Interface mutations in a minibinder against a DUF7768 domain-containing protein

The target was a DUF7768 domain-containing protein from Bacillota, with a sequence that may represent a single domain: MQDRKLIYIASPLKGDIERNIRRATGYCRYVYAQGGIPLAPHVIFTQFLEDGIPADREAGRAMGLTLLAKCQELWAFGEPVSEGMKAEIAAAEAKGIKVRRFNNRCEPLEM

The starting binder was a three-helix minibinder of 94 residues: MSEEEKAFEEAFAKFEEYMKPRAKFLPKLNVYLNHIDNGDSAEAIFKALEEALEALIKMVRPRQRFYKAAKVYQKKAPTSLAELVAKLNKKLNS

A model of the two together, with the target as the first chain:
């Protein structure tokens, strides 16, 4: 078993998708630098599944929840918290997974 | 060629452009997921994630262009995106 924690990264995607993916890459680097192993399922899955196809949207959601269940913590980056991020945070809380909040500069937010 | 047929051919052209970076992305995603499942080193997992994210960025604009062309076709022919994608996949693989 490796000694590093698996960290589910929650971050915005909608809007400027390219910028949001580049920001998510930075969040992954930050998590790695802090001793964690970054997972970014929402950013990754929503780009290769066709969101306009209900079965794909559901598959992406289900795969994200499966990966979340493997994580020790969820780290949410950016303000305000998007609707997709709210759903991920709620799922983490329901599973007893520790949630940490950060702004888009990777500075911790209280609570 | 009818306006509907022109719009379909444009959607197909953009679909082809989208499928190329998508096909390059999917193997990188699988490498990343396999490292996680195997419990491999944090360095291997992180490197695979970076490569997957770099490939993902290359999909963004081709995907947007495809969705734009798909919407133009859908205005001319009543069809869902799912039905259109199925037709385009059949044409691509024929």
């Amino acid at each position: 078993m490796q000694d590093r924690k698996l960290i589910y990264i929650a971050s915005p995607l909608k809007g400027d998708i390219e910028r949001n993916i580049r920001r998510a890459t930075g969040y992954c680097r930050y998590v790695y630098a802090q001793g964690g192993i970054p997972l970014a399922p929402h950013v990754i899955f929503t780009q290769f599944l066709e969101d306009g196809i209900p079965a794909d949207r559901e598959a992406g959601r289900a795969m994200g929840l499966t990966l979340l269940a493997k994580c020790q913590e969820l780290w949410a980056f950016g303000e305000p918290v998007s609707e997709g991020m709210k759903a991920e945070i709620a799922a983490a809380e329901a599973k007893g997974i520790k949630v940490r909040r950060f702004n888009n500069r990777c500075e911790p937010l209280e609570m | 060629m009818s306006e509907e047929e022109k719009a379909f051919e444009e959607a197909f052209a953009k679909f082809e452009e989208y499928m190329k970076p998508r096909a390059k992305f999917l193997p990188k995603l699988n490498v990343y997921l396999n490292h996680i499942d195997n419990g491999d080193s944090a360095e291997a997992i992180f490197k695979a994630l970076e490569e997957a994210l770099e490939a993902l960025i290359k999909m963004v604009r081709p995907r947007q262009r495809f969705y734009k062309a798909a919407k133009v076709y859908q205005k001319k022919a009543p069809t869902s995106l799912a039905e259109l994608v199925a037709k385009l996949n059949k044409k691509l693989n024929s």

The site on the target comprised a helical face from I17 to Y32, a strand carrying I37 to L39, a largely nonpolar helix from V43 to F48, and a loop bearing E50, G52 and I53. The binder's second helix ran across this surface, flanked by its first and third. All structures and binding outcomes were predicted from modeled complexes, and none was measured.

Step 1 made M59→Y in the binder's second helix, where methionine lay against target F48. The binder with M59→Y was predicted to underperform the starting design, which remained the running best. The variant could not be placed reliably on the target, so its contacts offered no explanation.

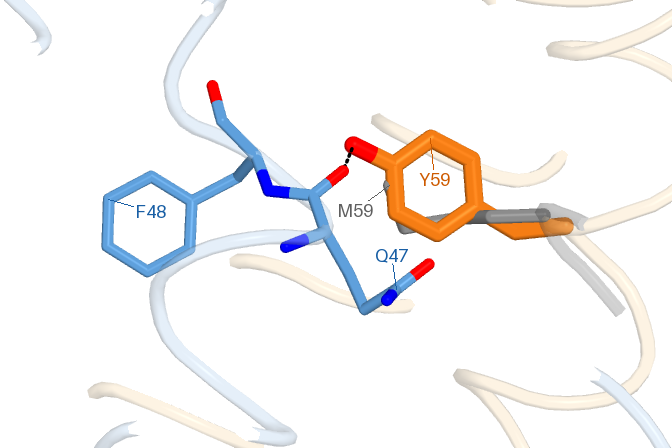
M59→Y beside target Q47 and F48, with the old side chain gray, the new one orange and target residues blue. Each close-up shows one of several predicted models, with close polar atoms joined by dashes; the description keeps to bonds found in a majority of the models.

Step 2 combined D40→S + I57→L. Binder D40, in a loop, only grazed target Q2, while I57 in the second helix met target I21 and R22. Predicted binding went up, and the pair entered the running best. S40 had no persistent contact, whereas L57 kept both partners and added target E18. Leucine may fit this helical face better, although neither mutation was tested alone.

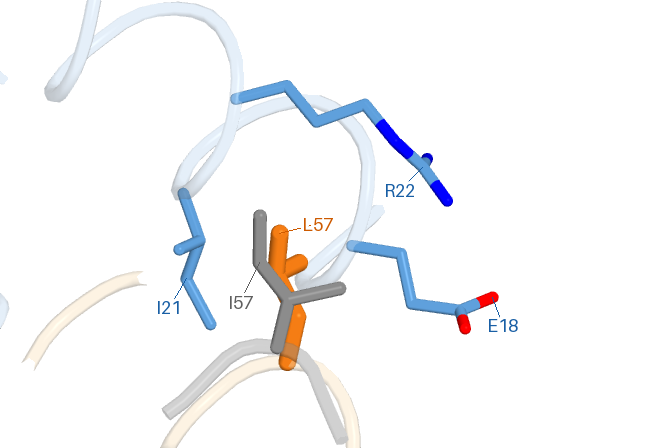
I57→L beside target E18, I21 and R22.

Step 3 introduced R22→Y + Q64→V. In the running best, binder R22 in the first helix had no stable partner, and Q64 in the second brushed target I17. The computed effect was to reduce binding, and both mutations were dropped. Y22 rested against target F48, V64 made no lasting contact, and binder L81 lost target G52. These changes did not clearly explain the decline or assign it to either mutation.

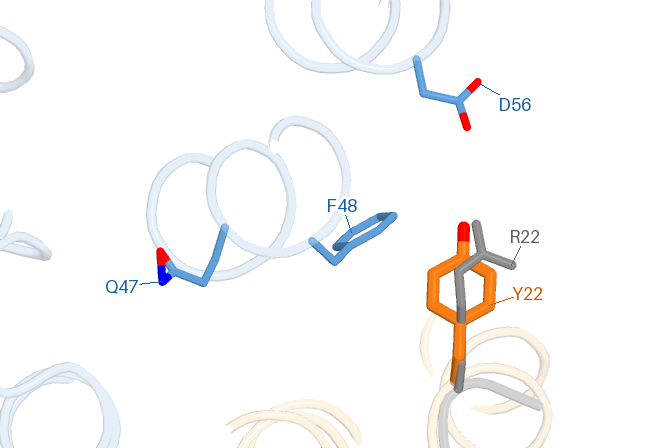
R22→Y with target Q47, F48 and D56.

Step 4 placed L56→D + R61→A in the second helix, where L56 touched target I21 and V43, and R61 lay along target E18. The predicted affinity trailed that of the running best, which stayed unchanged. D56 touched only target Q47, A61 lost its partner, and several first-helix contacts rearranged. A carboxylate among nonpolar residues and the loss of a positive charge near E18 were both plausible costs, but they could not be separated.

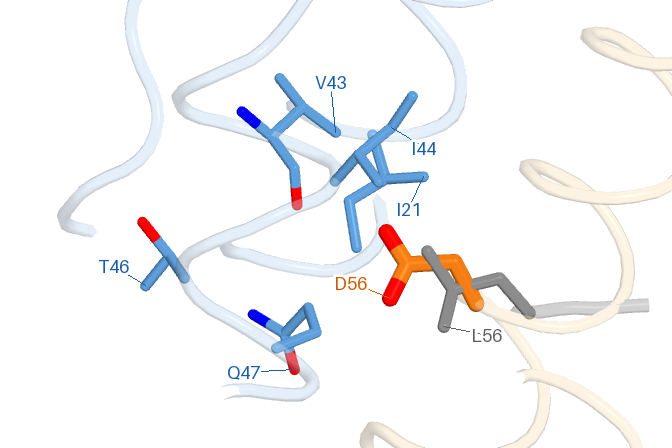
L56→D among target I21, V43, I44, T46 and Q47.

Step 5 made L53→M in the middle of the second helix, where leucine contacted target T25 and I44. In silico, the mutation was expected to raise affinity, and it was carried forward. M53 retained those contacts and also reached target A24, although binder L56 and R63 each lost some packing. The longer, unbranched side chain probably extended further into the space between the two target helices.

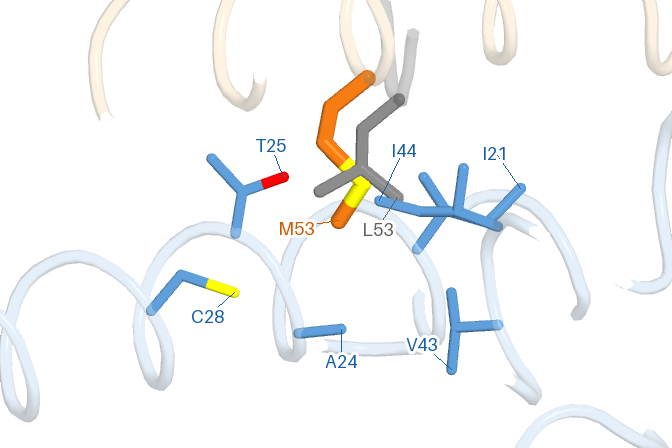
L53→M among target I21, A24, T25, C28, V43 and I44.

Step 6 tested Y67→Q further along the second helix, where tyrosine formed a hydrogen bond with target E50. The binder with Y67→Q was predicted to outbind the running best and replaced it. Glutamine preserved the hydrogen bond. In the binder's first helix, Y18 switched from target E50 to the backbone of Q47, and R22 traded a salt bridge with E50 for contact with F48. The smaller amide may have let these neighbors settle more favorably.

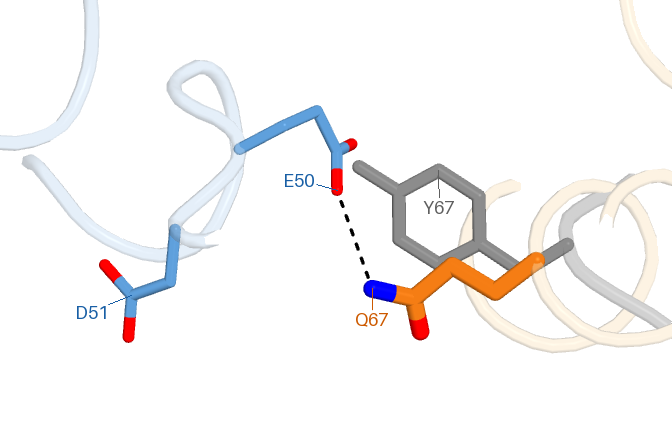
Y67→Q near target E50 and D51.

Step 7 made V60→L in the second helix, where valine sat against target I17 and E18. Predicted binding was sharply down, so valine stayed. L60 contacted target E18, I21 and Q47 but not I17. Binder L57 and R61 no longer lay against E18, and L56 lost target V43. The position seemed to have little spare room, so that a larger side chain disturbed its neighbors.

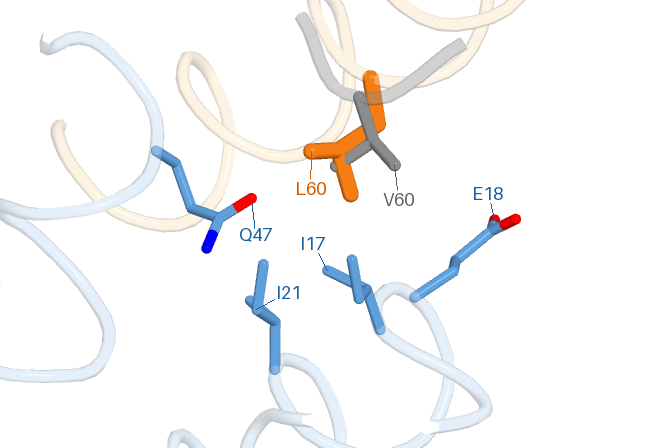
V60→L with target I17, E18, I21 and Q47.

Step 8 applied M53→L, restoring the starting residue where methionine touched target A24, T25 and I44. The modeled effect was weaker binding, and methionine was retained. Leucine held T25 and I44 but no longer reached A24, and binder L56 lost target V43. This agreed with step 5 and supported the inference that methionine's reach mattered.

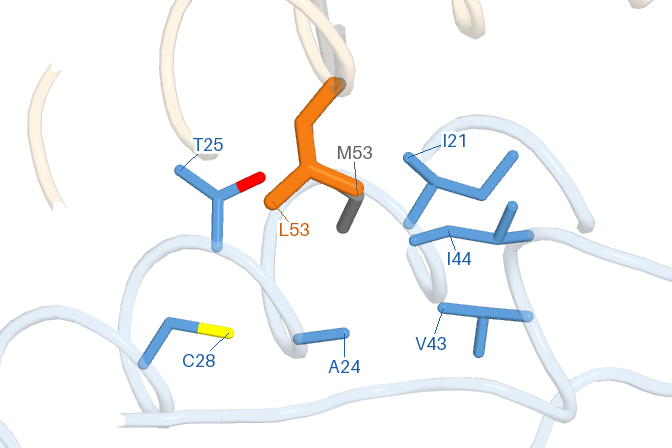
M53→L shown with target I21, A24, T25, C28, V43 and I44.

Step 9 introduced R63→M in the second helix. The arginine hydrogen-bonded to the backbone of target T46 and L49, lay against Q47 and formed a salt bridge with E50. The computed affinity fell far behind that of the running best, and the variant was discarded. M63 merely grazed target I17, the binder shifted, and its Y18 and R22 lost their hold on target Q47 and F48. Methionine lacks arginine's charge and side-chain hydrogen-bond donors, which probably anchored this end of the helix.

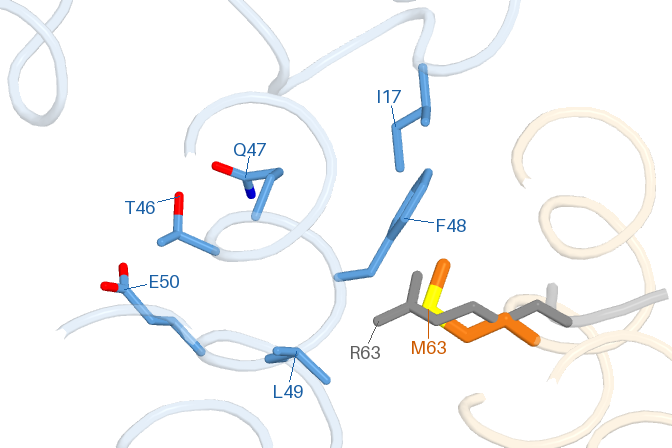
R63→M with target I17 and the stretch from T46 to E50.

Step 10 made P78→G in the loop before the third helix, where proline had no sustained contact with the target. In silico, affinity was essentially unaltered, and the running best kept proline. Glycine did not engage the target either, suggesting that loop stiffness here mattered little to the interface.

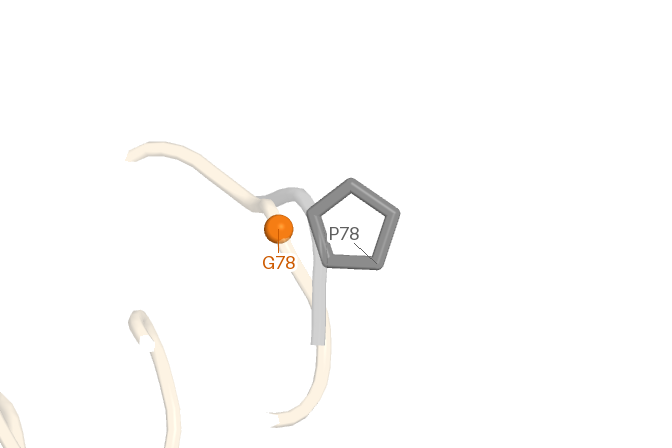
P78→G, with no target residue near enough to be drawn.

Step 11 combined L49→S + M53→L in the second helix. Binder L49 lay against target C28 and P38, and M53 against target A24, T25 and I44. This binder was predicted to underperform the running best by a wide margin and was set aside. S49 only skimmed P38, and L53 again missed A24, while binder Y32 and R63 gained hydrogen bonds to the target backbone. Because M53→L alone had cost less in step 8, serine appeared to add its own penalty, probably by leaving a nonpolar patch poorly covered.

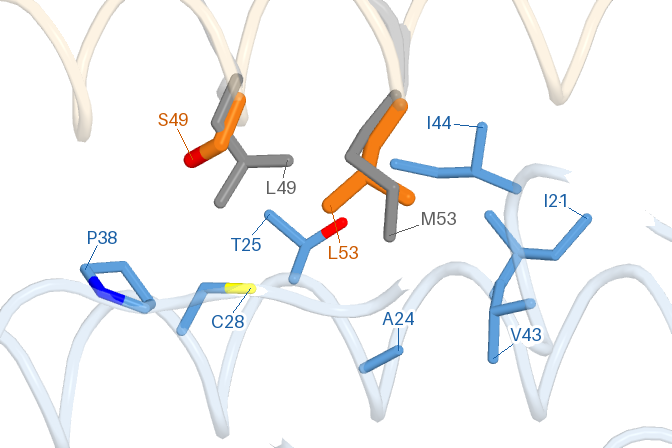
L49→S + M53→L among target residues including A24, T25, C28, P38 and I44.

Step 12 tested E43→R near the start of the second helix, where glutamate had only marginal contact with target Y32. Predicted binding was flat, and the mutation was not kept. Arginine was just as loosely associated with Y32, so the sign of the charge seemed unimportant at this edge of the site.

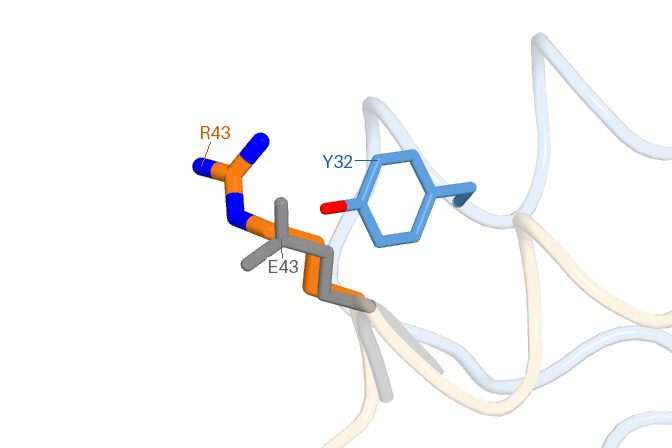
E43→R beside target Y32.

Step 13 made L57→D, replacing the second-helix leucine that contacted target E18, I21 and R22. The mutation greatly reduced modeled binding, and leucine stayed. D57 put a negative charge close to target E18, the binder moved on the target, and binder R22 and F25 no longer lay against target F48. Charge repulsion and lost nonpolar contact were the likely causes.

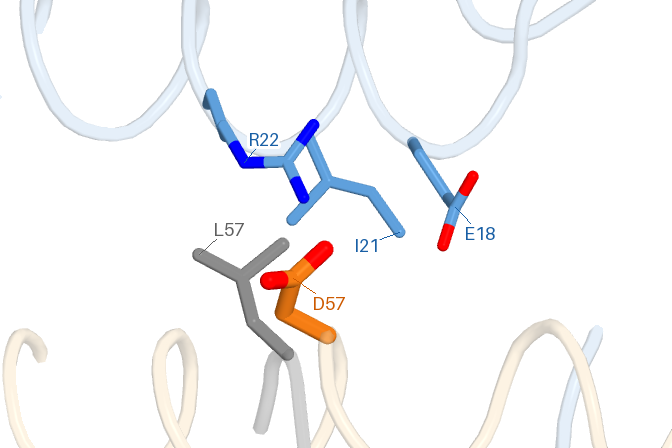
L57→D facing target E18, I21 and R22.

Step 14 introduced M59→S at a position where methionine now touched target Q47 and F48. The predicted affinity trailed far behind that of the running best, which was retained. Serine made only glancing contact with Q47, and binder I36, L56 and L81 lost contacts elsewhere. It was probably too short and polar to cover F48. Together with the tyrosine of step 1, this suggested a preference for a flexible nonpolar chain over bulk alone.

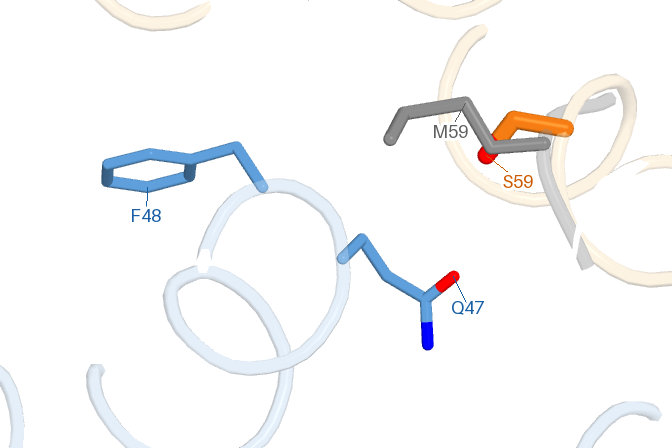
M59→S next to target Q47 and F48.

Step 15 made E50→M in the binder's second helix, where glutamate formed a salt bridge with target R29. In silico, affinity rose, and the variant became the running best. M50 lay against target T25 and R29. Binder R63 gained a hydrogen bond to the backbone of target Q47, while binder F46 lost target C28. Contact with threonine and the aliphatic part of arginine may have been worth more than a salt bridge that had to compete with water.

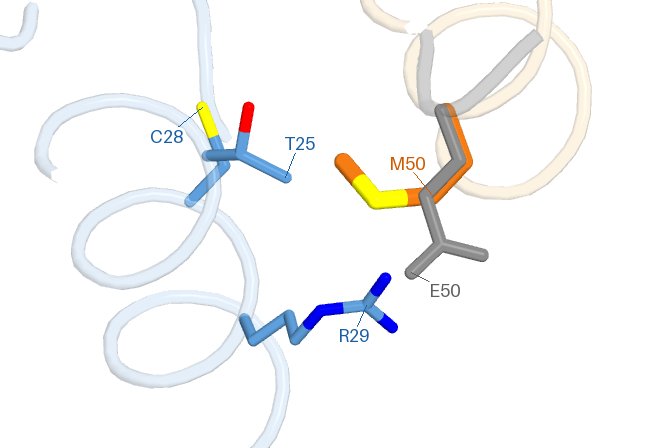
E50→M with target T25, C28 and R29.

Step 16 tested A82→S in the third helix, where alanine rested on target I53. The binder with A82→S was predicted to roughly match the running best, so alanine was kept. Serine lightly brushed target G52, I53 and P54, and binder R63 lost its hydrogen bond to target Q47. This peripheral position appeared to accept either small side chain.

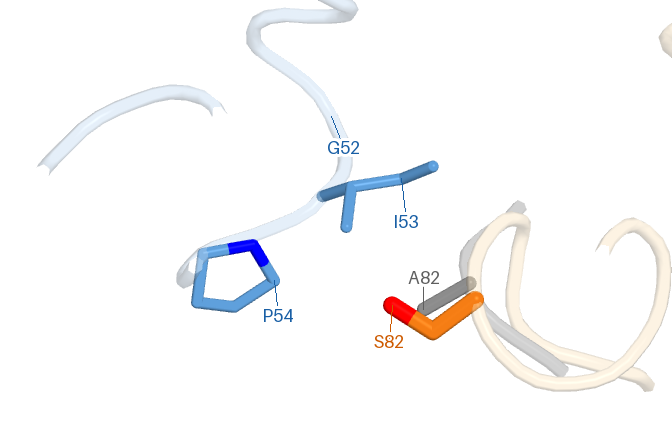
A82→S near target G52, I53 and P54.

The best design overall was that of step 15, carrying D40→S + E50→M + L53→M + I57→L + Y67→Q. It was predicted to bind far better than the starting design, and its interface was modeled with confidence. Its sequence was: MSEEEKAFEEAFAKFEEYMKPRAKFLPKLNVYLNHIDNGSSAEAIFKALMEAMEALLKMVRPRQRFQKAAKVYQKKAPTSLAELVAKLNKKLNS

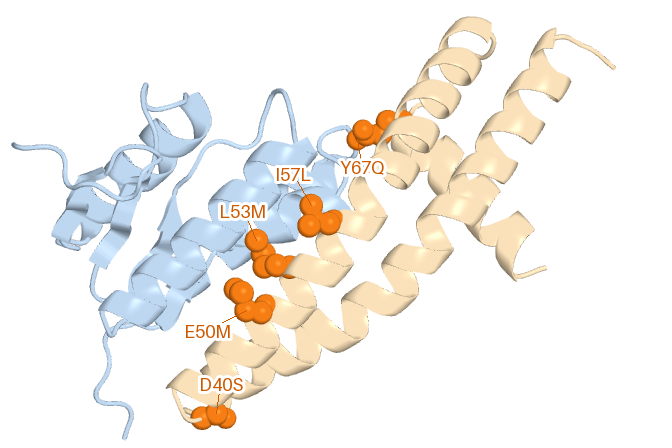
The whole final complex, with the target pale blue, the binder pale orange and side chains that differ from the start as orange spheres.

Overall, the predictions favored a nonpolar face on the binder's second helix, with each side chain sized to its place. This meant leucine at 49 against target C28 and P38, methionine at 50 across target T25 and R29, and methionine at 53 reaching target A24. It continued with leucines at 56 and 57 around target I21, methionine at 59 on target F48, and a compact valine at 60 against target I17 and E18. The evidence for L56, and for leucine over isoleucine at 57, came only from paired mutations. Binder F25, L26 and L29 also covered target F48, and binder F46 met target R29, Y32 and P38, but these were never varied.

Beyond that face, the predictions favored polar contacts: arginine at binder position 63, engaging the target backbone and E50, and glutamine over tyrosine at 67. They disfavored aspartate at 57 and possibly 56, serine at 49 or 59, tyrosine at 59, leucine at 60 and methionine at 63. The mutations tried at binder positions 43, 78 and 82 made little predicted difference.